Researcher: The target is the Bacterial toxin 50 domain-containing protein from Ligilactobacillus ruminis.

Target sequence: MAEFQDLKYNDVEKYEKLVDKAFIQNKFNAGEWLDKVNPEKQAWHIQSTVEKGKSYFFDDVDVEALYDKYKMTGTIRKLRSGAKSSDEKIDLFEDRLVGIDIFTGNPVNAMTIKYSKTGAHLILTYYERGN

Starting minibinder: QVHMSKEELALAKEQSREGSRVLQKVEEANDGEELSAERKSELGREAQQKVGKKHGVSPERVEELKQKYMQYVIAEYNAQ

In silico complex, binder last:
């Protein structure tokens, strides 16, 4: 009974991620979202090319590799209406610093993938590392 | 190298956590739309100043600790 209940709970979490993965895939297939990093948008969040006043990834972080590794593995943020947004929250599990949040000074290692018709870009999220 | 005492680090981390918490909550309340840099700066600063008041730390010291912590993190990263 306890083992069955644990599987049931774990299956629900996996199901929700599978649903969100399918949702993102459908957006790609429909041409509503382009399945690649948009380098012009991303540059505003890279250390050497960051726009003044924005948080950024360190220059040695391979943002395209992060995108390919983590896309469609997180959870889509829901709007207040209950509809799904174009933002995927990714909780990075590796213990490597990925960038800096200049608004708080927090060395965050989580990210949001913001999807769009012209490609995605990754931004630092305000979540603290790995709790 | 940037040196921070245990007390400085603890306060800076609390300031940073509260700033992150407030910014995240406000963005969630606005359907996840990214706030402007100006608005983020206002909210982050206000949240960190609230932590400073809780601990009896001057507004100037709060800002100093934020900047010092950012430099500390960058220095730690570069030393790897």

Modeller: None of these binders has been made or tested; structures and outcomes alike are computed.

Researcher: The first trial gives the binder threonine in place of Gly19, in helix 1, and phenylalanine in place of Val73, in helix 3. The starting design has no reliable placement on the target, so their contacts are unknown. Should this enhance or reduce affinity?

Modeller: It is expected to do neither. The binder still finds no definite position, and the starting design remains the running best.

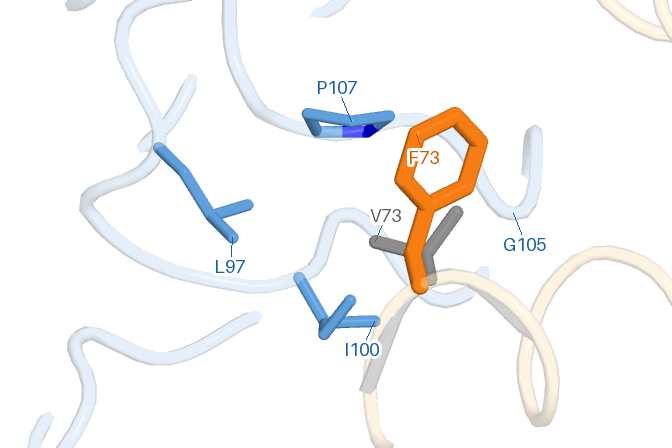
Phenylalanine (orange) in place of binder Val73 (gray), with target Leu97, Ile100, Gly105 and Pro107 in blue. Throughout, dashed lines are the polar contacts of just the one model drawn; the description keeps to bonds found in a majority of the models.

Researcher: With threonine in place of both Leu23 in helix 1 and Gln48 in helix 2, their contacts also unknown, is binding tighter or looser?

Modeller: Looser than the running best, by prediction. There is no dependable structure to explain it, though threonine generally suits helices less well than either original residue.

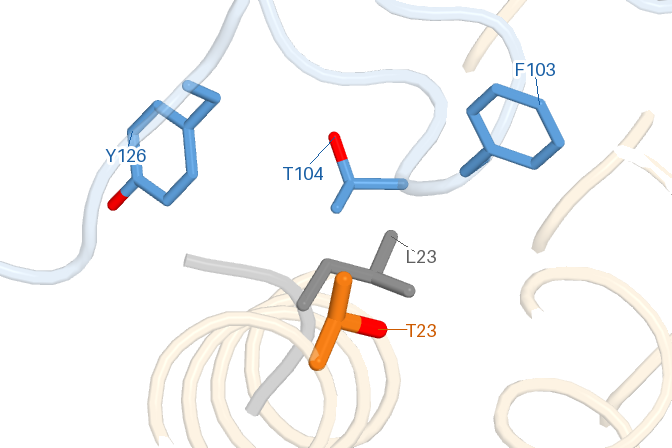
Threonine in place of binder Leu23, with target Phe103, Thr104 and Tyr126.

Researcher: What is the verdict on alanine in place of Gly44, in helix 2, with isoleucine in place of Met70, in helix 3? Neither has known contacts.

Modeller: Favourable; predicted binding goes up, and this becomes the running best. A definite interface appears, with Ala44 against target Phe103 and Ile70 against target Ile100 and Gly105. Alanine may steady its helix while isoleucine fits a nonpolar patch on this target loop, but their contributions cannot be separated.

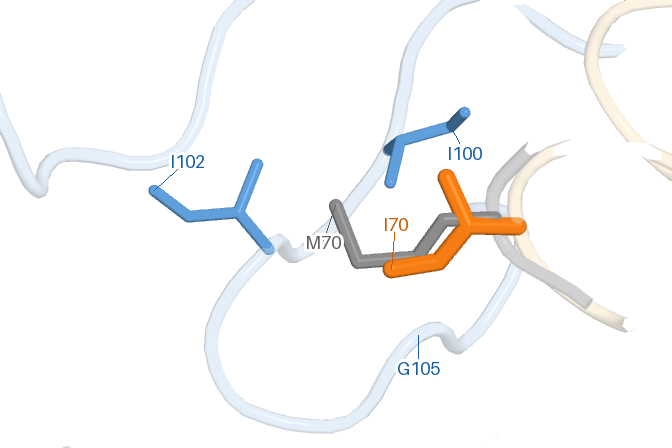
Isoleucine in place of binder Met70, with target Ile100, Ile102 and Gly105.

Researcher: Take arginine in place of Leu23, which grazes target Phe103 and Thr104, and alanine in place of Lys50, a helix 2 residue with no consistent contact. Better, worse or a tie?

Modeller: Worse, as modelled. The binder's placement becomes uncertain, so contacts cannot show which mutation is responsible.

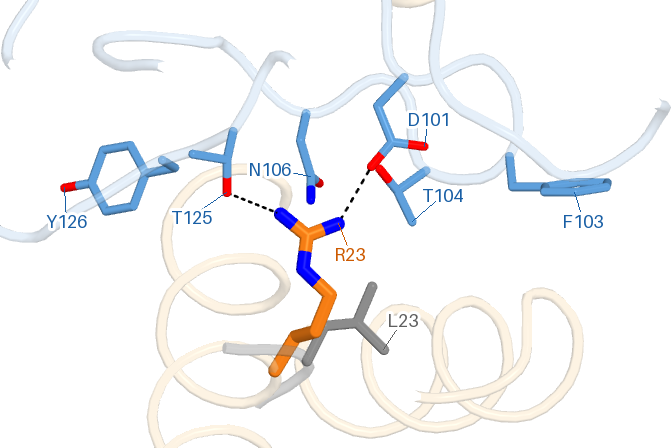
Arginine in place of binder Leu23, with target Asp101, Phe103, Thr104 and Tyr126.

Researcher: Gln24 in helix 1 rests on target Tyr127, and Lys40 in helix 2 on target Phe103. What does arginine in place of each do to engagement?

Modeller: Weaker engagement is predicted, with no trustworthy arrangement of the complex. The bulkier charged ends may fit poorly beside those rings.

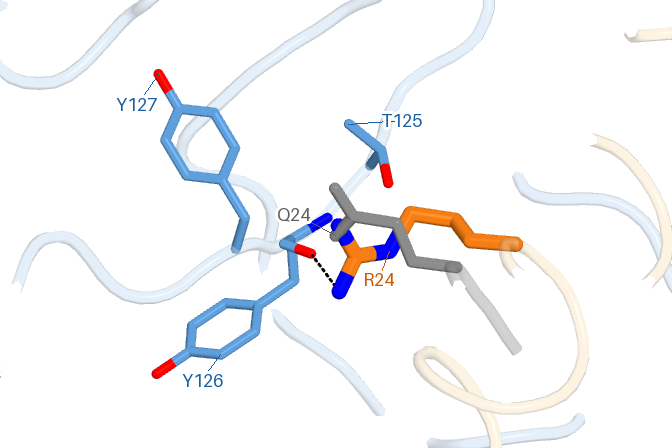
Arginine in place of binder Gln24, with target Thr125, Tyr126 and Tyr127.

Researcher: Lys66 in helix 3 hydrogen-bonds to the backbone of target Phe103 and lies against target Thr104, while the binder's terminal Gln80 brushes target Arg96. Does tyrosine in place of Lys66, with aspartate in place of Gln80, reduce the hold?

Modeller: Yes, the predicted hold is greatly reduced, and the binder has no clear position. Tyrosine may be unable to reach the target backbone as flexible lysine does, though the aspartate could also contribute.

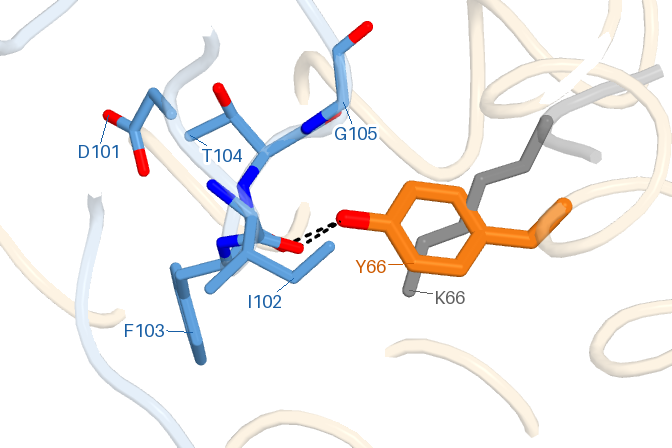
Tyrosine in place of binder Lys66, with target Ile102, Phe103 and Thr104.

Researcher: In helix 1, Arg17 lies on target Tyr126, and Glu28 just reaches target Arg80 and Lys89. Is lysine in place of Arg17, with arginine in place of Glu28, affinity-enhancing or affinity-reducing?

Modeller: Expected to be reducing. No reliable interface emerges, but putting a positive charge near two positive target residues plausibly causes repulsion.

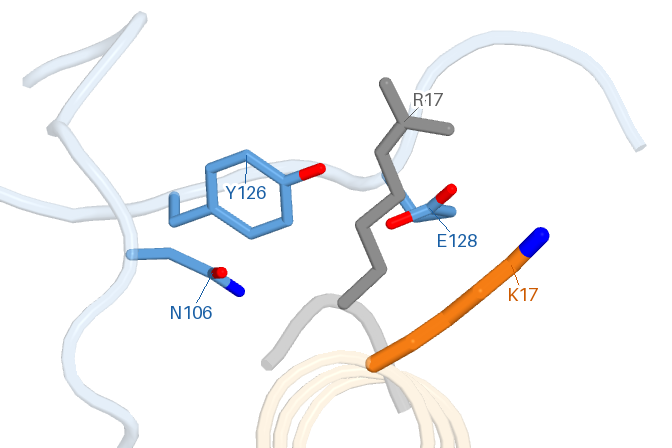
Lysine in place of binder Arg17, with target Asn106, Tyr126 and Glu128.

Researcher: Ser16 in helix 1 hydrogen-bonds to target Thr104 and Asn106, and Leu23 still skims target Phe103 and Thr104. With glycine in place of Ser16 and arginine in place of Leu23, is binding tighter or looser?

Modeller: Far tighter in the prediction, and both join the running best. Arg23 forms a salt bridge with target Asp101, while Gly16 makes only light contact. Binder Gln15 and Gln24 gain hydrogen bonds to the target backbone, and Asp31 pairs with target Arg80, although Ser20 loses its bonds to target Thr104 and Asn106.

The same arginine fares worse when paired with alanine in place of Lys50, so context matters. Perhaps glycine lets the helix settle where the salt bridge can form, or perhaps losing Lys50 is costly.

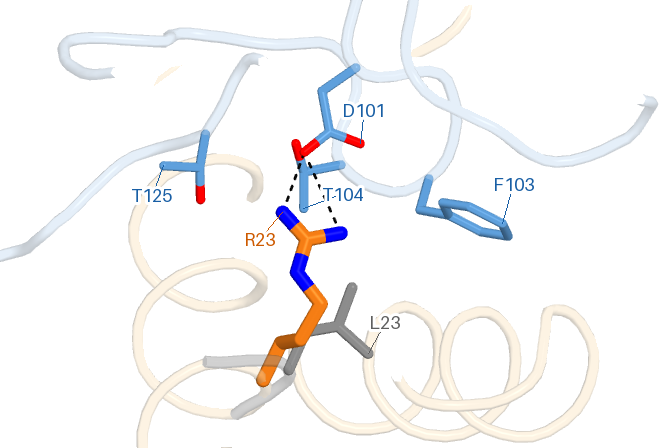
Arginine in place of binder Leu23, with target Asp101, Phe103, Thr104 and Thr125.

Researcher: Gln15 in helix 1 now bonds to the backbone of target Thr104. Tyr77 in helix 3 sits against target Phe58, Asp60 and Leu97, hydrogen-bonding to the aspartate. What is the verdict on phenylalanine in place of Gln15 and histidine in place of Tyr77?

Modeller: Unfavourable; computed binding goes down. Phe15 touches target Thr104 but cannot supply the hydrogen bond. His77 keeps target Phe58 and the aspartate bond, yet trades packing against target Leu97 for a backbone hydrogen bond. Either the missing bond or the reduced nonpolar cover could be the cost.

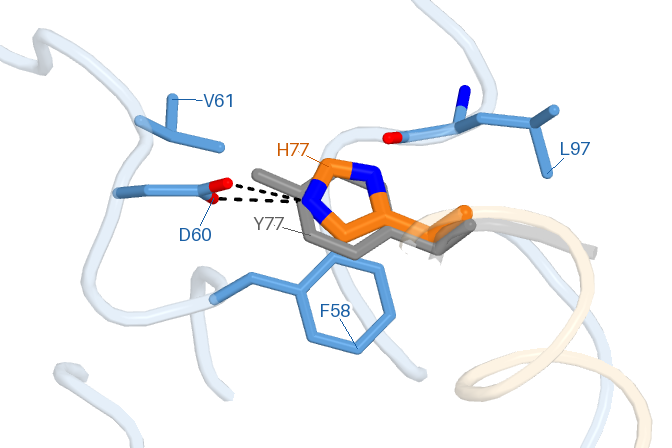
Histidine in place of binder Tyr77, with target Phe58, Asp60 and Leu97.

Researcher: Consider leucine in place of Arg23, the partner of target Asp101, and methionine in place of Ile70, which covers target Ile100 and Gly105. Better, worse or a tie?

Modeller: Far worse, as modelled. Leu23 meets target Tyr126 but cannot form the salt bridge, a likely penalty. Met70 keeps isoleucine's partners and adds target Ile102, so its share is unclear.

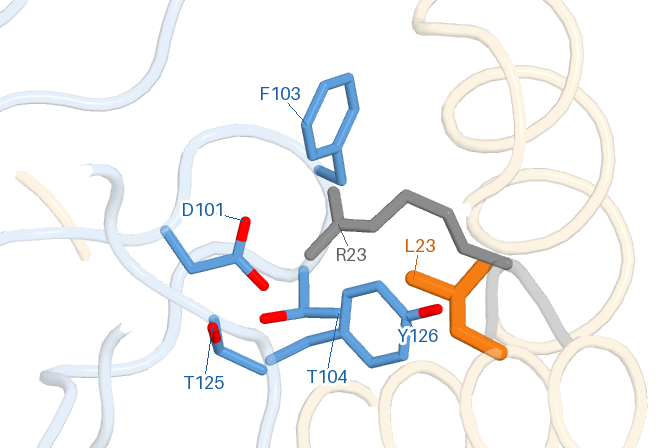
Leucine in place of binder Arg23, with target Asp101, Phe103 and Tyr126.

Researcher: What happens to engagement with tyrosine in place of Lys13, which has no lasting contact from helix 1, and phenylalanine in place of Ile70, on target Ile100 and Gly105?

Modeller: It is predicted to weaken. Tyr13 engages target Asn106 and Tyr126, and Phe70 adds target Ile102, but Lys66 stops packing against target Phe103 and Ile74 leaves target Ile100. The larger rings may gain their contacts by displacing other binder residues.

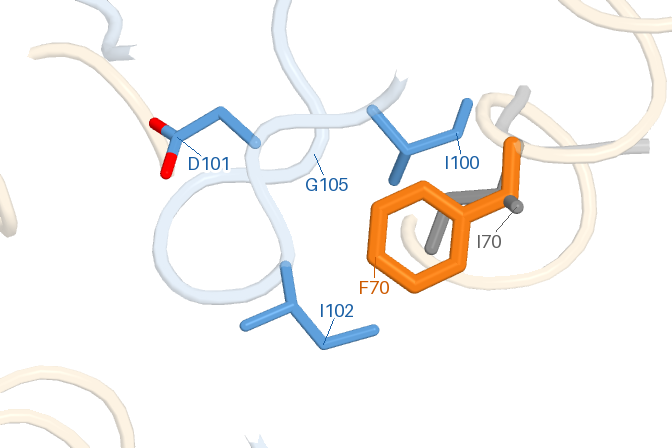
Phenylalanine in place of binder Ile70, with target Ile100, Ile102 and Gly105.

Researcher: Gly19 has no regular partner, and Lys40 lies against target Phe103. Does alanine in place of Gly19, with methionine in place of Lys40, reduce the hold?

Modeller: No, the predicted hold becomes much firmer, and both enter the running best. Ala19 meets target Phe103 and Thr104, and binder Met40, Arg23 and Ala44 also gather around that phenylalanine. Gln24 gains a hydrogen bond to target Tyr127, while Gln15 loses its bond to target Thr104. Enclosing the ring in nonpolar groups probably helps, and alanine may also stiffen helix 1, but neither mutation can be credited alone.

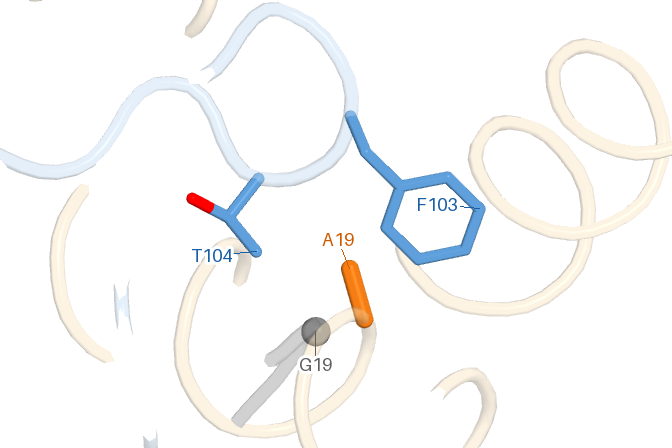
Alanine in place of binder Gly19, with target Phe103 and Thr104.

Researcher: Should affinity rise or fall with glutamine in place of Glu28, which grazes target Arg80, and leucine in place of Ile70, still on target Ile100 and Gly105?

Modeller: It is expected to fall sharply. Gln28 keeps the faint contact, but Leu70 exchanges target Ile100 for Ile102, and binder Lys66 loses its hydrogen bonds to the target backbone. Leucine's different branching may shift helix 3 along the loop.

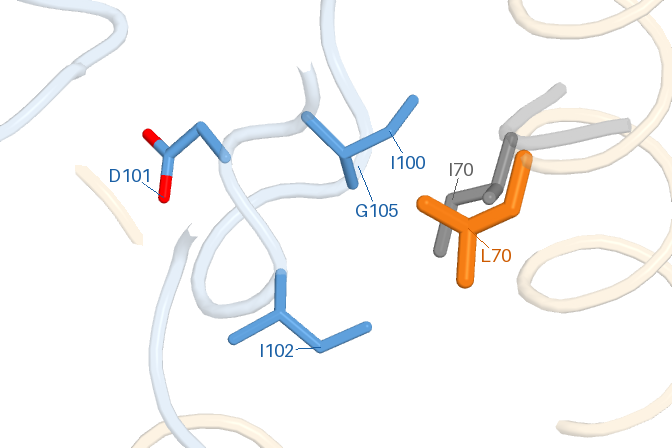
Leucine in place of binder Ile70, with target Ile100, Ile102 and Gly105.

Researcher: Arg17 lies across target Tyr126 and Glu128, and Met40 against target Phe103. With phenylalanine in place of each, is binding tighter or looser?

Modeller: Much looser than the running best, by prediction. Both rings keep those partners, but Lys13 loses a backbone hydrogen bond to target Asn106, and Ser20 separates from target Glu128. Rigid bulk may be pushing helix 1 out of position.

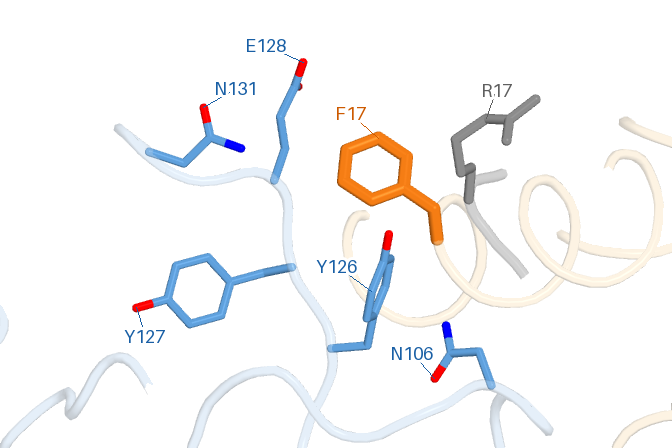
Phenylalanine in place of binder Arg17, with target Asn106, Tyr126 and Glu128.

Researcher: What is the verdict on tryptophan in place of Glu34, a loop residue brushing target Ile123, with tyrosine in place of Ile70, over target Ile100 and Gly105?

Modeller: Strongly unfavourable; computed binding drops steeply, and the complex has no dependable arrangement. Tyrosine may be too large or polar for that patch, though the tryptophan cannot be ruled out.

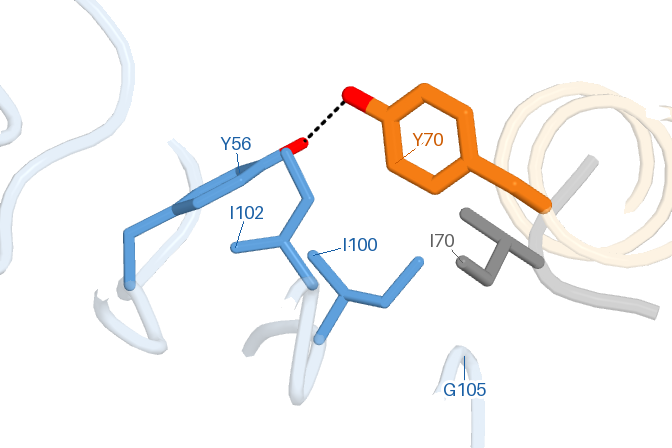
Tyrosine in place of binder Ile70, with target Tyr56, Ile100, Ile102 and Gly105.

Researcher: Ser20 in helix 1 hydrogen-bonds to the backbone of target Tyr126 and Glu128, and Leu43 in helix 2 touches target Phe103. Is leucine in place of Ser20, with methionine in place of Leu43, better, worse or a tie?

Modeller: Far worse, as modelled. Leu20 touches target Thr104, Tyr126 and Tyr127 but has no hydroxyl for those bonds. Met43 and Ala19 fall away from target Phe103, and Arg21 loses its salt bridge with target Glu128. New contacts near target Lys54 apparently cannot compensate.

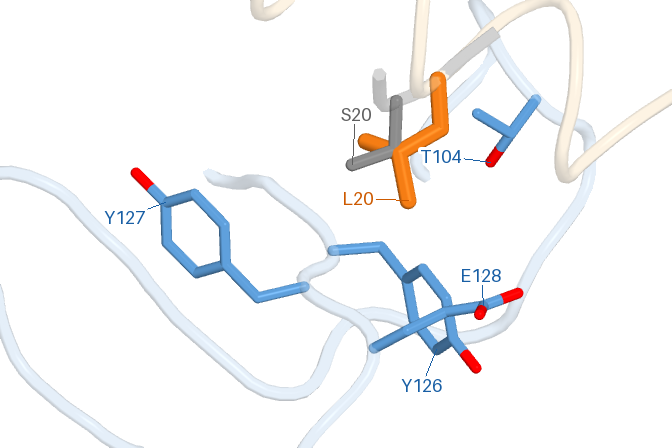
Leucine in place of binder Ser20, with target Thr104, Tyr126, Tyr127 and Glu128.

Researcher: How does engagement respond to arginine in place of Ser20, with those same backbone bonds, and lysine in place of Glu76, which meets target Leu97 from helix 3?

Modeller: Much weaker engagement is predicted, with no convincing placement. Arginine probably overfills the space serine occupies, although the charge reversal at binder position 76 may matter too.

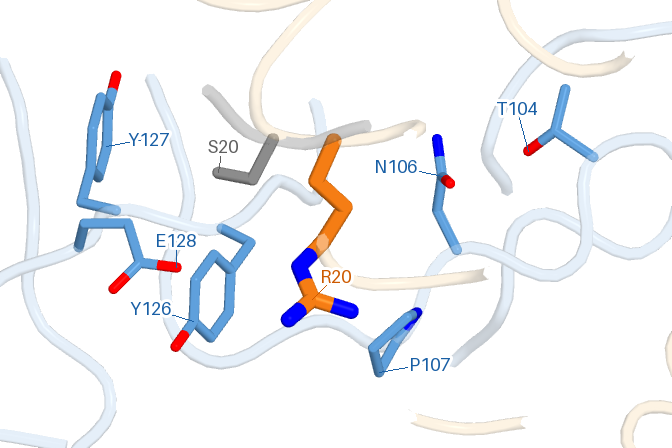
Arginine in place of binder Ser20, with target Asn106, Tyr126 and Glu128.

Researcher: Arg17 still contacts target Tyr126 and Glu128, and Tyr77 covers target Phe58 and Leu97. Does tyrosine in place of Arg17, with isoleucine in place of Tyr77, reduce the hold?

Modeller: Yes, the predicted hold is greatly reduced. Both keep their partners, and Tyr17 adds target Asn106. Yet Lys13 and Ser20 lose the same contacts as with phenylalanine in place of Arg17, which suggests that a ring here unsettles helix 1.

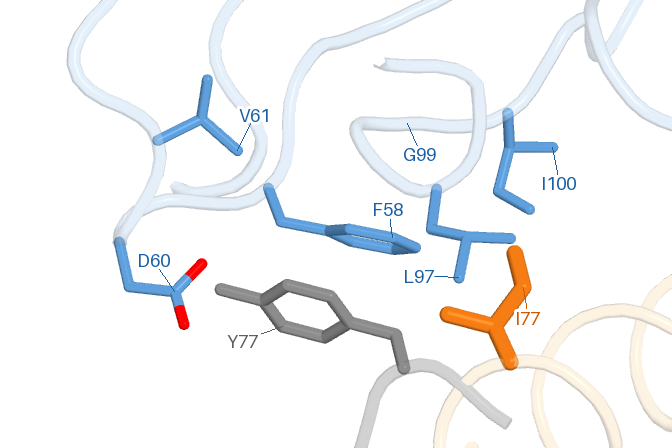
Isoleucine in place of binder Tyr77, with target Phe58, Asp60 and Leu97.

Researcher: Which design is best overall?

Modeller: The one with glycine in place of Ser16, alanine in place of Gly19 and Gly44, arginine in place of Leu23, methionine in place of Lys40 and isoleucine in place of Met70. Its interface is confidently modelled, and it is predicted to bind far better than the start.

Final sequence: QVHMSKEELALAKEQGREASRVRQKVEEANDGEELSAERMSELAREAQQKVGKKHGVSPERVEELKQKYIQYVIAEYNAQ

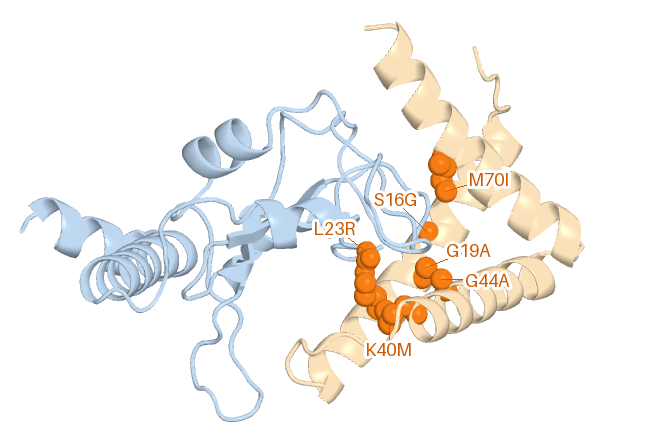
The whole final complex, with the target pale blue, the binder pale orange and side chains that differ from the start as orange spheres.

Researcher: What does this target want from a binder?

Modeller: The mutations all come in pairs, so individual preferences are inferred. The predictions favour a nonpolar enclosure for target Phe103, built from small Ala19 and Ala44 together with Met40 and Leu43. Along helix 3, they favour Ile70 on target Ile100 and Gly105, Lys66 reaching the loop backbone, and Tyr77 over target Phe58 and Leu97, with binder Val73 and Ile74 extending the nonpolar surface.

On the polar side, they favour a small hydrogen-bonding Ser20 beside the backbone of target Tyr126 and Glu128, and Gln24 against target Tyr127. Charges are complementary: binder Arg23 pairs with target Asp101, Arg21 with target Glu128, Glu27 with target Lys89, and Asp31 with target Arg80.

They disfavour rings at binder position 17, large side chains at 20, and methionine, leucine or aromatics at 70. Above all, they favour preserving the hydrogen bonds to the target backbone over adding bulk that simply touches more of the target.